A binder for this site has to cover exposed hydrophobic side chains while accommodating the charged groups and the open strand edge around them. Burying grease is generally favorable, but burying a polar group costs energy unless it finds a partner. The target is a predicted metal-sulfur cluster biosynthetic enzyme (MinD N-terminal domain family) from Methanopyri, possibly just one domain of it, and the binder is a nanobody.

Target sequence: MPSEEEVLKELKKVKDPHTGLDIVSMRLVEEVNADEENIEVVVRPTNPFCPSALMIVEQVKATLESAFEGVNVDVKLVGHVLTEEEE

Starting nanobody: QVQLVESGGGLVQAGGSLRLSCAASGYTSSINATGWYRQAPGKERELVAGINSRGTRTYYADSVKGRFTISRDNAKNTVYLQMNSLKPEDTAVYYCAALRHRRGLDVYWGQGTQVTVSS

Predicted structure:
Amino acid sequence: MPSEEEVLKELKKVKDPHTGLDIVSMRLVEEVNADEENIEVVVRPTNPFCPSALMIVEQVKATLESAFEGVNVDVKLVGHVLTEEEE
Amino acid sequence: QVQLVESGGGLVQAGGSLRLSCAASGYTSSINATGWYRQAPGKERELVAGINSRGTRTYYADSVKGRFTISRDNAKNTVYLQMNSLKPEDTAVYYCAALRHRRGLDVYWGQGTQVTVSS
Repeated sequence: MPSEEEVLKELKKVKDPHTGLDIVSMRLVEEVNADEENIEVVVRPTNPFCPSALMIVEQVKATLESAFEGVNVDVKLVGHVLTEEEE
Repeated sequence: QVQLVESGGGLVQAGGSLRLSCAASGYTSSINATGWYRQAPGKERELVAGINSRGTRTYYADSVKGRFTISRDNAKNTVYLQMNSLKPEDTAVYYCAALRHRRGLDVYWGQGTQVTVSS
């Protein structure tokens, strides 16, 4: 069963390609929810216009899918101008 | 599952206009938003304009407001970027991205189309 602590350790492997710093240290990981079948990660970029946020989401999904086989991984991006729904 | 093909780039003189197209194919009904990004040599890729799938919300970077217009034709699954009053600083590779956000975010990028604005 993946724990939130184990998920966060894996997320430290994901770097912002612009800064070279891991996304956990940059405080981009807003939430982690994990159970035996599902991992959900909520990412909030520091800049709502930045395309690095989109690339980070893709890398988070790939990293967690590789580390936790058989677990459904959902990554949500909040606070980005293109993922904000109508108010 | 979603393929994006950009077109409409080219060489144009300052003050000129170009219209970029981003044609989507495949499983397009679930796309929530499409954005145009650009990347000049030695610079970060930046968001230029965006539009939601319903066409009710648009976004423009400050550097292009009043000059660029994003629109969509849902019958053709195509998003357009009309670029008017072009400046040399608009020179970049322009990329479209389609975003699907249901059980998480999926991002689909086009290959990019070069826009070159000569002075």

Numbering runs sequentially along each chain, not by an antibody scheme. All structures and binding effects described here are computed, not measured.

The site includes a helix bearing Leu54 and Glu58, a strand from Asp74 to Leu77, and loops carrying Phe49, Pro51, Val81 and Leu82. At the start, the nanobody's framework residues Tyr37, Leu47 and Trp109 cover part of this surface, CDR2 reaches the loops, and CDR3 runs beside the strand. Each mutant is made from the working design, the best so far, and compared with it. A substitution is carried forward only where stated.

Gly35→Asn alters a CDR1 residue that only grazes the target's Leu82. Predicted affinity is much lower, and no reliable bound arrangement emerges. With no contacts to inspect, the reason is an inference: an amide may be too bulky or too polar for the space beside this leucine.

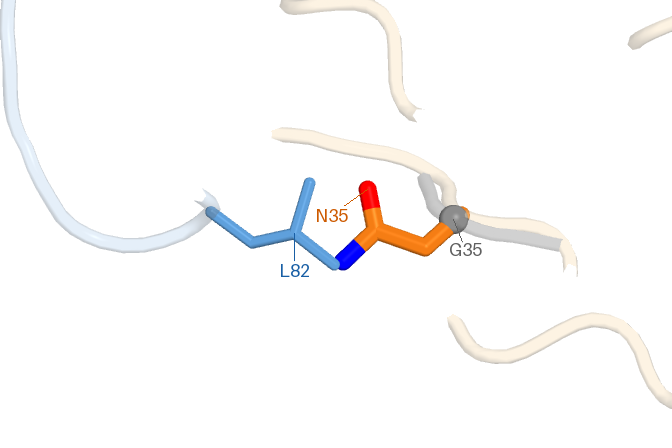
Gly35→Asn overlaid on the working design's pose near Leu82, with the old side chain gray, the new one orange and target residues blue. Each close-up shows one of several predicted models, with close polar atoms joined by dashes; a bond that most other predictions lack is treated as absent in the text.

His101→Gln changes a CDR3 residue in faint contact with the target's Lys76 and Thr83. The mutant is predicted to bind better and becomes the working design. Gln101 lies against Lys76, Leu77 and Thr83 and hydrogen-bonds to the Leu77 backbone. Its flexible amide probably reaches a partner that the ring could not, outweighing contacts lost by the binder's Leu47, Arg57 and Leu105.

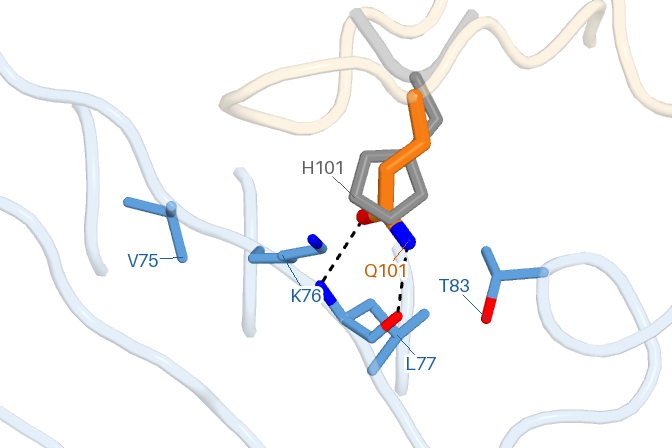
His101→Gln with target residues Val75, Lys76, Leu77 and Thr83.

Arg57→Ser shortens a CDR2 side chain that now hydrogen-bonds to the backbone of the target's Glu84 and rests against Glu85. The substitution is predicted to be deleterious. Serine touches only Glu86, and the hydrogen bond is gone. A long, positive side chain seems better suited to this run of glutamates.

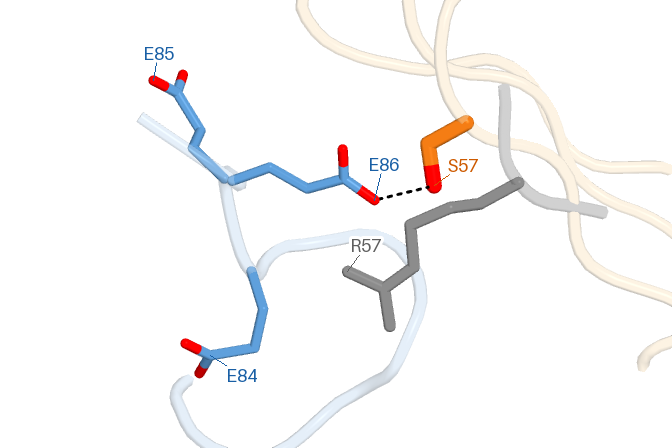
Arg57→Ser with target residues Glu84, Glu85 and Glu86.

Gly104→Asp adds a carboxylate where CDR3 skims the target's Asp74, Val75 and Lys76. Predicted affinity is lower. Asp104 forms a salt bridge with the target's Lys61 but also presses against the like-charged Asp74. Elsewhere, the binder's Arg102 gains a backbone hydrogen bond to Lys76, while Tyr37 loses Leu82. Repulsion and crowding plausibly cost more than the new bonds return.

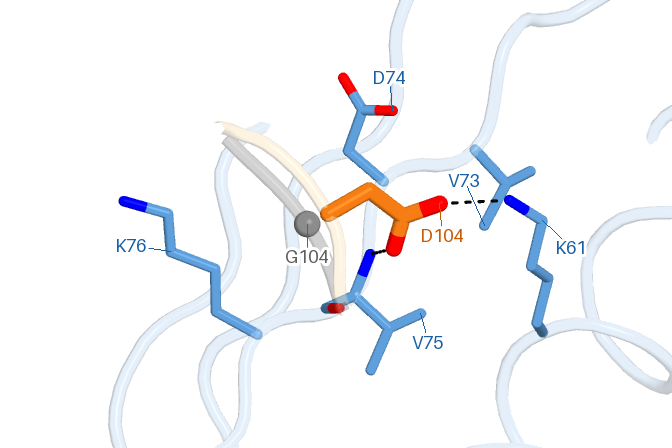
Gly104→Asp with target residues Lys61, Asp74, Val75 and Lys76.

Gln101→Val replaces the residue that contacts the target's Lys76, Leu77 and Thr83 and bonds to the Leu77 backbone. This mutant is predicted to bind worse. Valine makes no consistent target contact, and gains at the binder's Arg57 and Val107 do not compensate. It probably lacks both the reach and the polar tip needed here.

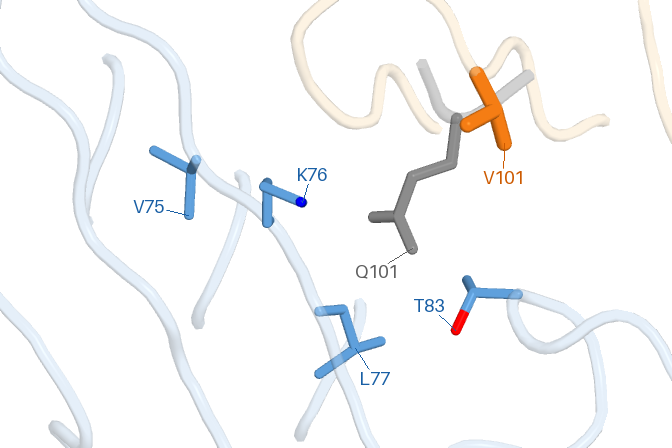
Gln101→Val with target residues Val75, Lys76, Leu77 and Thr83.

Leu105→Gln concerns a CDR3 residue that nestles against the target's Val57 and Leu77 while its backbone hydrogen-bonds to that of Val75. The predicted effect is strongly deleterious, and the complex cannot be modelled with confidence. Glutamine could in principle keep the backbone bond, so the likely trouble is a polar amide among hydrocarbon side chains.

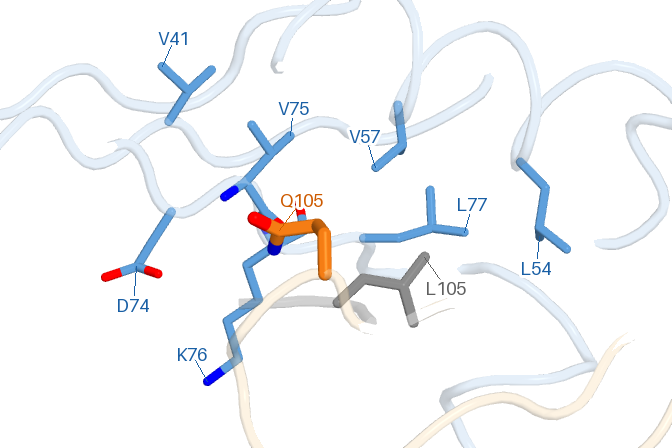
Leu105→Gln overlaid on the working design's pose, near target residues Leu54, Val57, Val75 and Leu77.

Gln101→Leu puts a hydrocarbon of similar size in place of the amide that bonds to the target's Leu77 backbone. Predicted affinity is lower. Leu101 retains only the Thr83 contact. The binder's Asp106 gains a salt bridge to Lys61 and Val107 meets Glu58, but Ala33 loses Leu82. Bulk alone apparently cannot replace glutamine's hydrogen bond.

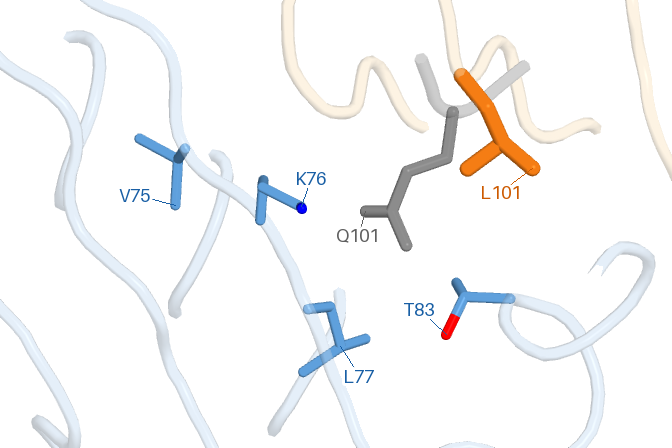
Gln101→Leu with target residues Val75, Lys76, Leu77 and Thr83.

Gly104→Tyr introduces an aromatic ring at the glycine that brushes the target's Asp74 to Lys76 strand. The mutant is predicted to bind much worse and has no dependable pose. Since both an acidic and a neutral side chain fare poorly, charge is unlikely to be the whole explanation. The loop may need glycine's small size or its unusual backbone freedom.

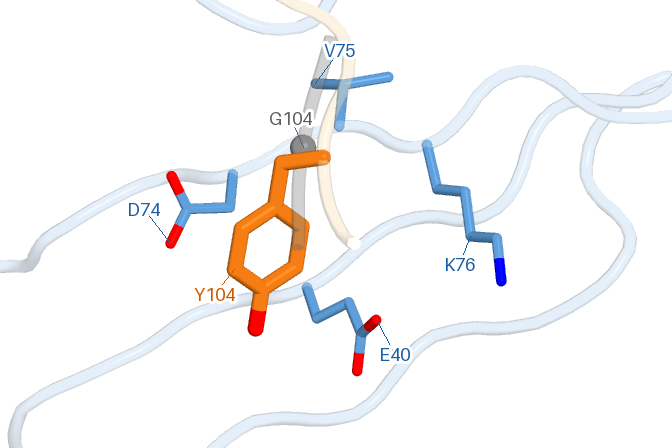
Gly104→Tyr with target residues Glu40, Asp74, Val75 and Lys76.

Ala33→Trp enlarges a CDR1 residue that sits against the target's Leu82. The substitution is predicted to be deleterious. Tryptophan keeps Leu82 and adds Val81, so the contacts do not explain the result. The large ring may be awkward to accommodate; touching more of the target does not guarantee a better fit.

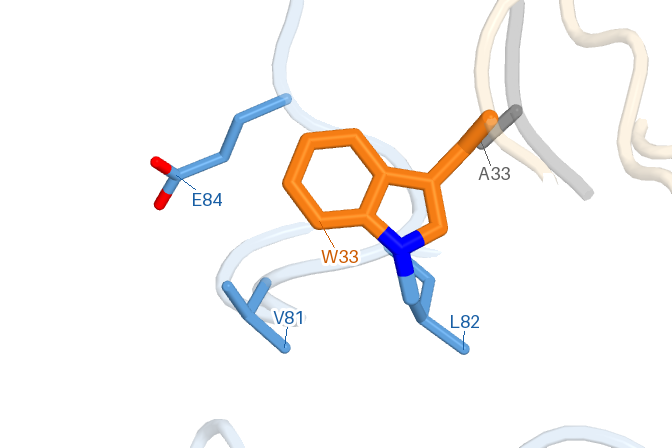
Ala33→Trp with target residues Val81, Leu82 and Glu84.

Asn32→Arg places a positive charge at a CDR1 position lightly touching the target's Glu85 and Glu86. Predicted affinity is far lower, with no trustworthy model of the complex. Charge complementarity would suggest the opposite, and the cause is unclear. Perhaps arginine does not fit, or asparagine helps shape its own loop.

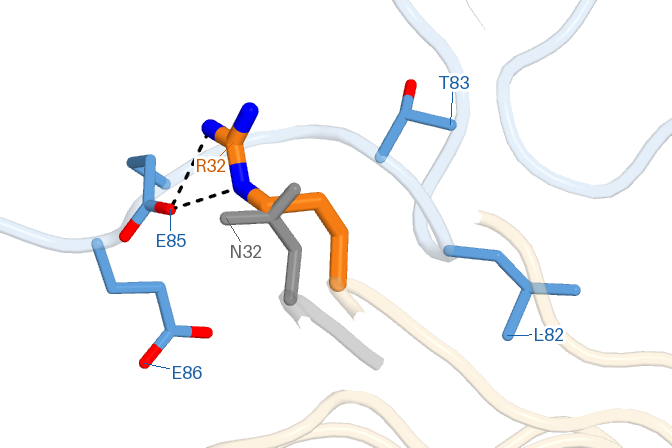
Asn32→Arg with target residues Leu82, Thr83, Glu85 and Glu86.

Ser53→Asp changes a CDR2 residue with no persistent target contact. It is predicted to be neutral, so serine stays. Aspartate makes no lasting contact either, and probably remains solvated enough for its charge to matter little.

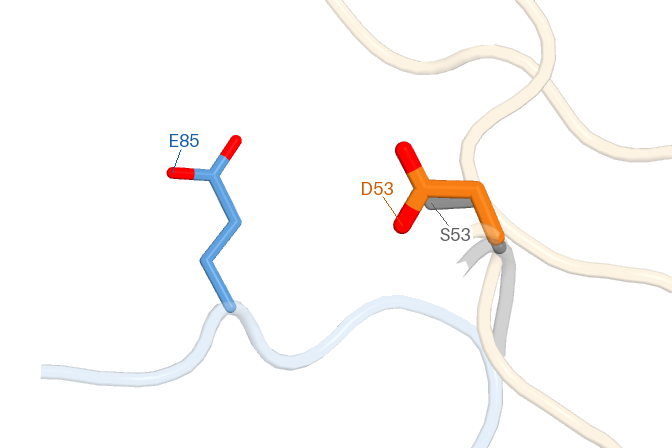
Ser53→Asp with target residue Glu85.

Arg103→Asp reverses the charge of a CDR3 residue that lies against the target's Asp74 and forms a salt bridge with it. The mutant is predicted to bind far worse, and its placement on the target is uncertain. The likely cause is that attraction becomes repulsion, in a patch that also holds the target's Glu40.

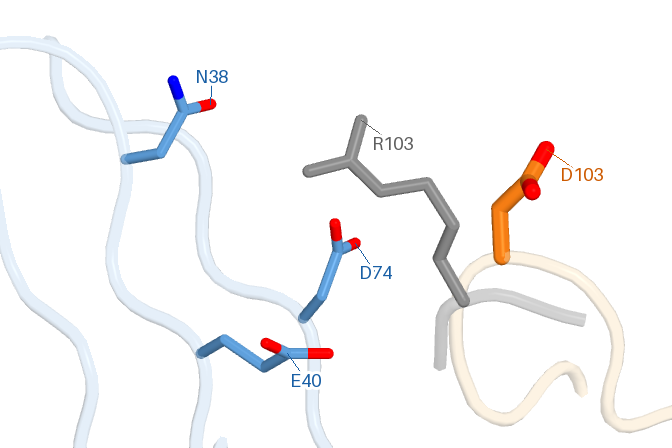
Arg103→Asp with target residues Asn38, Glu40 and Asp74.

Gly35→Ala adds a methyl group to the residue that grazes the target's Leu82. Predicted affinity is higher, and this becomes the working design, with Gln101 retained. Ala35 now makes firm contact with Leu82. Taken with the asparagine mutant, this suggests a small hydrophobic gap that a methyl fills without burying any polar atoms.

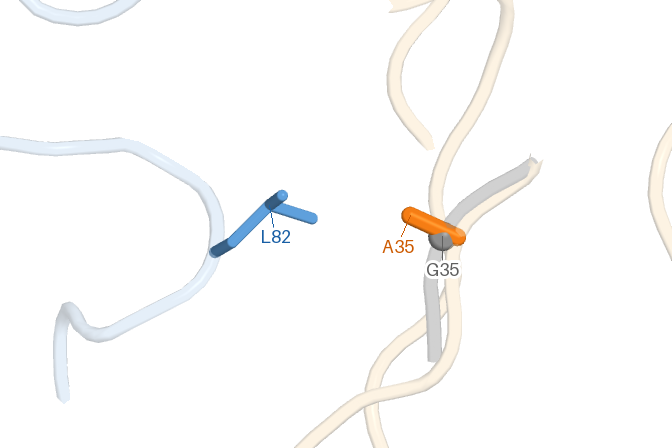
Gly35→Ala with target residue Leu82.

Gln101→Phe swaps in a ring for the side chain that meets the target's Lys76, Leu77 and Thr83. This is predicted to be deleterious. Phe101 lies against Thr83 and Glu85, without the Leu77 bond, although the binder's Asp106 gains a salt bridge to Lys61. Histidine, valine, leucine and phenylalanine all lack that hydrogen bond and all trail glutamine, which points to it as the deciding feature.

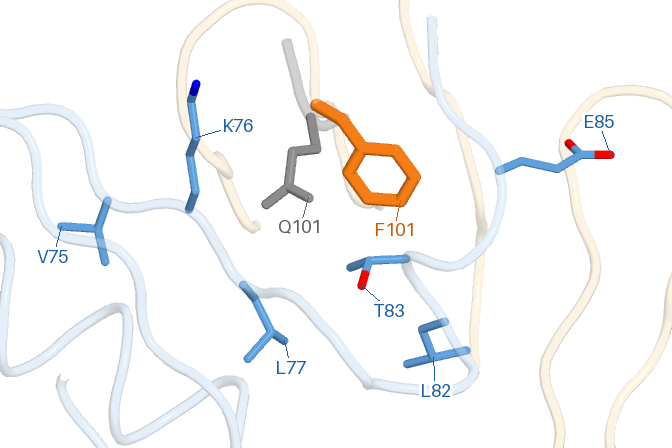
Gln101→Phe with target residues Lys76, Leu77, Thr83 and Glu85.

Arg103→His replaces an arginine that, in the current working design, forms salt bridges with the target's Glu40 and Asp74. The mutant is predicted to bind worse. Histidine only brushes Glu40, Asp74 and Lys76. Being shorter and mostly uncharged at neutral pH, it probably forfeits the attraction without adding the repulsion of aspartate, consistent with its milder penalty.

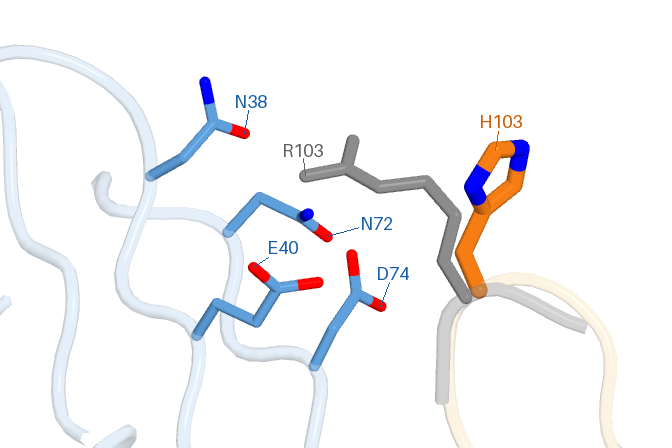
Arg103→His with target residues Asn38, Glu40, Asn72 and Asp74.

Tyr59→Phe removes the hydroxyl from a CDR2 ring resting on the target's Phe49 and Val81. Predicted affinity is essentially unchanged, and tyrosine stays. Phenylalanine keeps the same contacts, so the hydroxyl seems to contribute little.

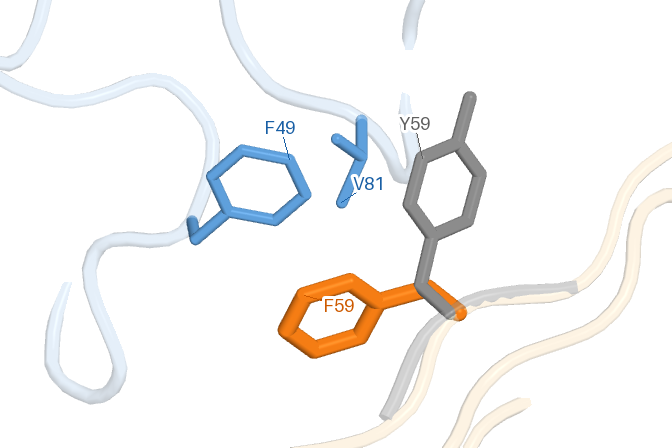
Tyr59→Phe with target residues Phe49 and Val81.

Tyr59→Ser removes the ring itself from beside the target's Phe49 and Val81. The substitution is predicted to be beneficial and joins Ala35 and Gln101 in the working design. Serine still touches both residues. The binder's Leu47 and Ala61 now also reach Phe49, and the Leu47 backbone hydrogen-bonds to that of the target's Pro51. Either aromatic ring may have held this target loop away from the framework.

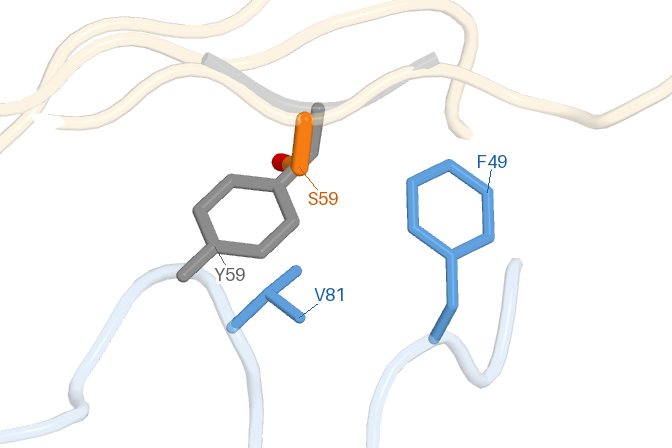
Tyr59→Ser with target residues Phe49 and Val81.

Gly50→Ala adds a methyl to a CDR2 residue in slight contact with the target's Leu82. Predicted affinity is lower. Ala50 does engage Leu82, but the binder's Leu47 loses that residue, Leu105 loses Leu54, and Trp109 loses Glu58. The methyl probably acts as a wedge, so the same substitution can have opposite effects on different sides of one leucine.

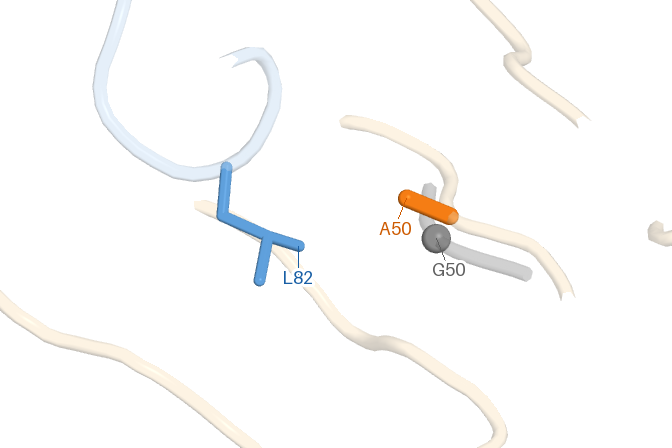
Gly50→Ala with target residue Leu82.

The best design overall carries Gly35→Ala, Tyr59→Ser and His101→Gln. It is predicted to bind far better than the starting nanobody, although confidence in its modelled interface is only moderate.

Final nanobody: QVQLVESGGGLVQAGGSLRLSCAASGYTSSINATAWYRQAPGKERELVAGINSRGTRTSYADSVKGRFTISRDNAKNTVYLQMNSLKPEDTAVYYCAALRQRRGLDVYWGQGTQVTVSS

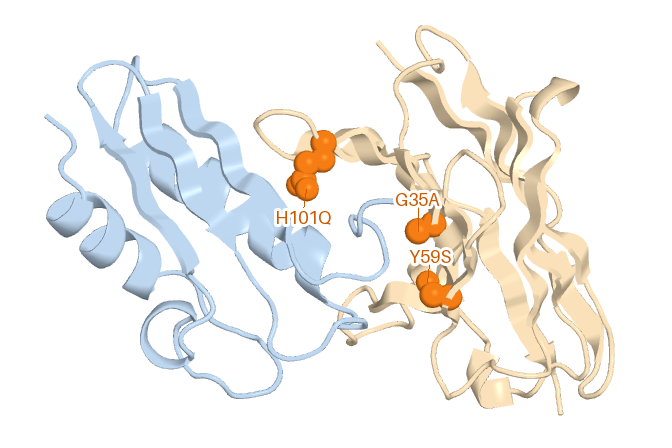
The final complex, with the target pale blue, the binder pale orange and the side chains that differ from the start as orange spheres.

For this target, the predictions favor a close-fitting hydrophobic center. The target's Leu82 is enclosed by the binder's Ala33, Ala35, Tyr37, Leu47 and Leu99, with a methyl preferred at position 35 and glycine at 50. The target's Leu54 is covered by Tyr37, Leu99, Leu105, Val107 and Trp109. Of these, only Leu105, which also meets Val57 and Leu77, is tested, and it appears to need a nonpolar side chain. At binder position 59, small serine is preferred to an aromatic ring, apparently letting the framework approach the target's Phe49 and Pro51.

Around that center, the predictions favor well-placed polar partners: Gln101 for the target's Leu77 backbone, the Leu105 backbone for Val75, Arg103 for Glu40 and Asp74, and Arg57 for the acidic stretch around Glu84. They disfavor amides at binder positions 35 and 105, hydrophobic replacements at 101, acids near the target's Asp74, and added bulk at binder positions 32, 33, 50 and 104. A new contact or an opposite charge appears to help only when the rest of the interface can accommodate it.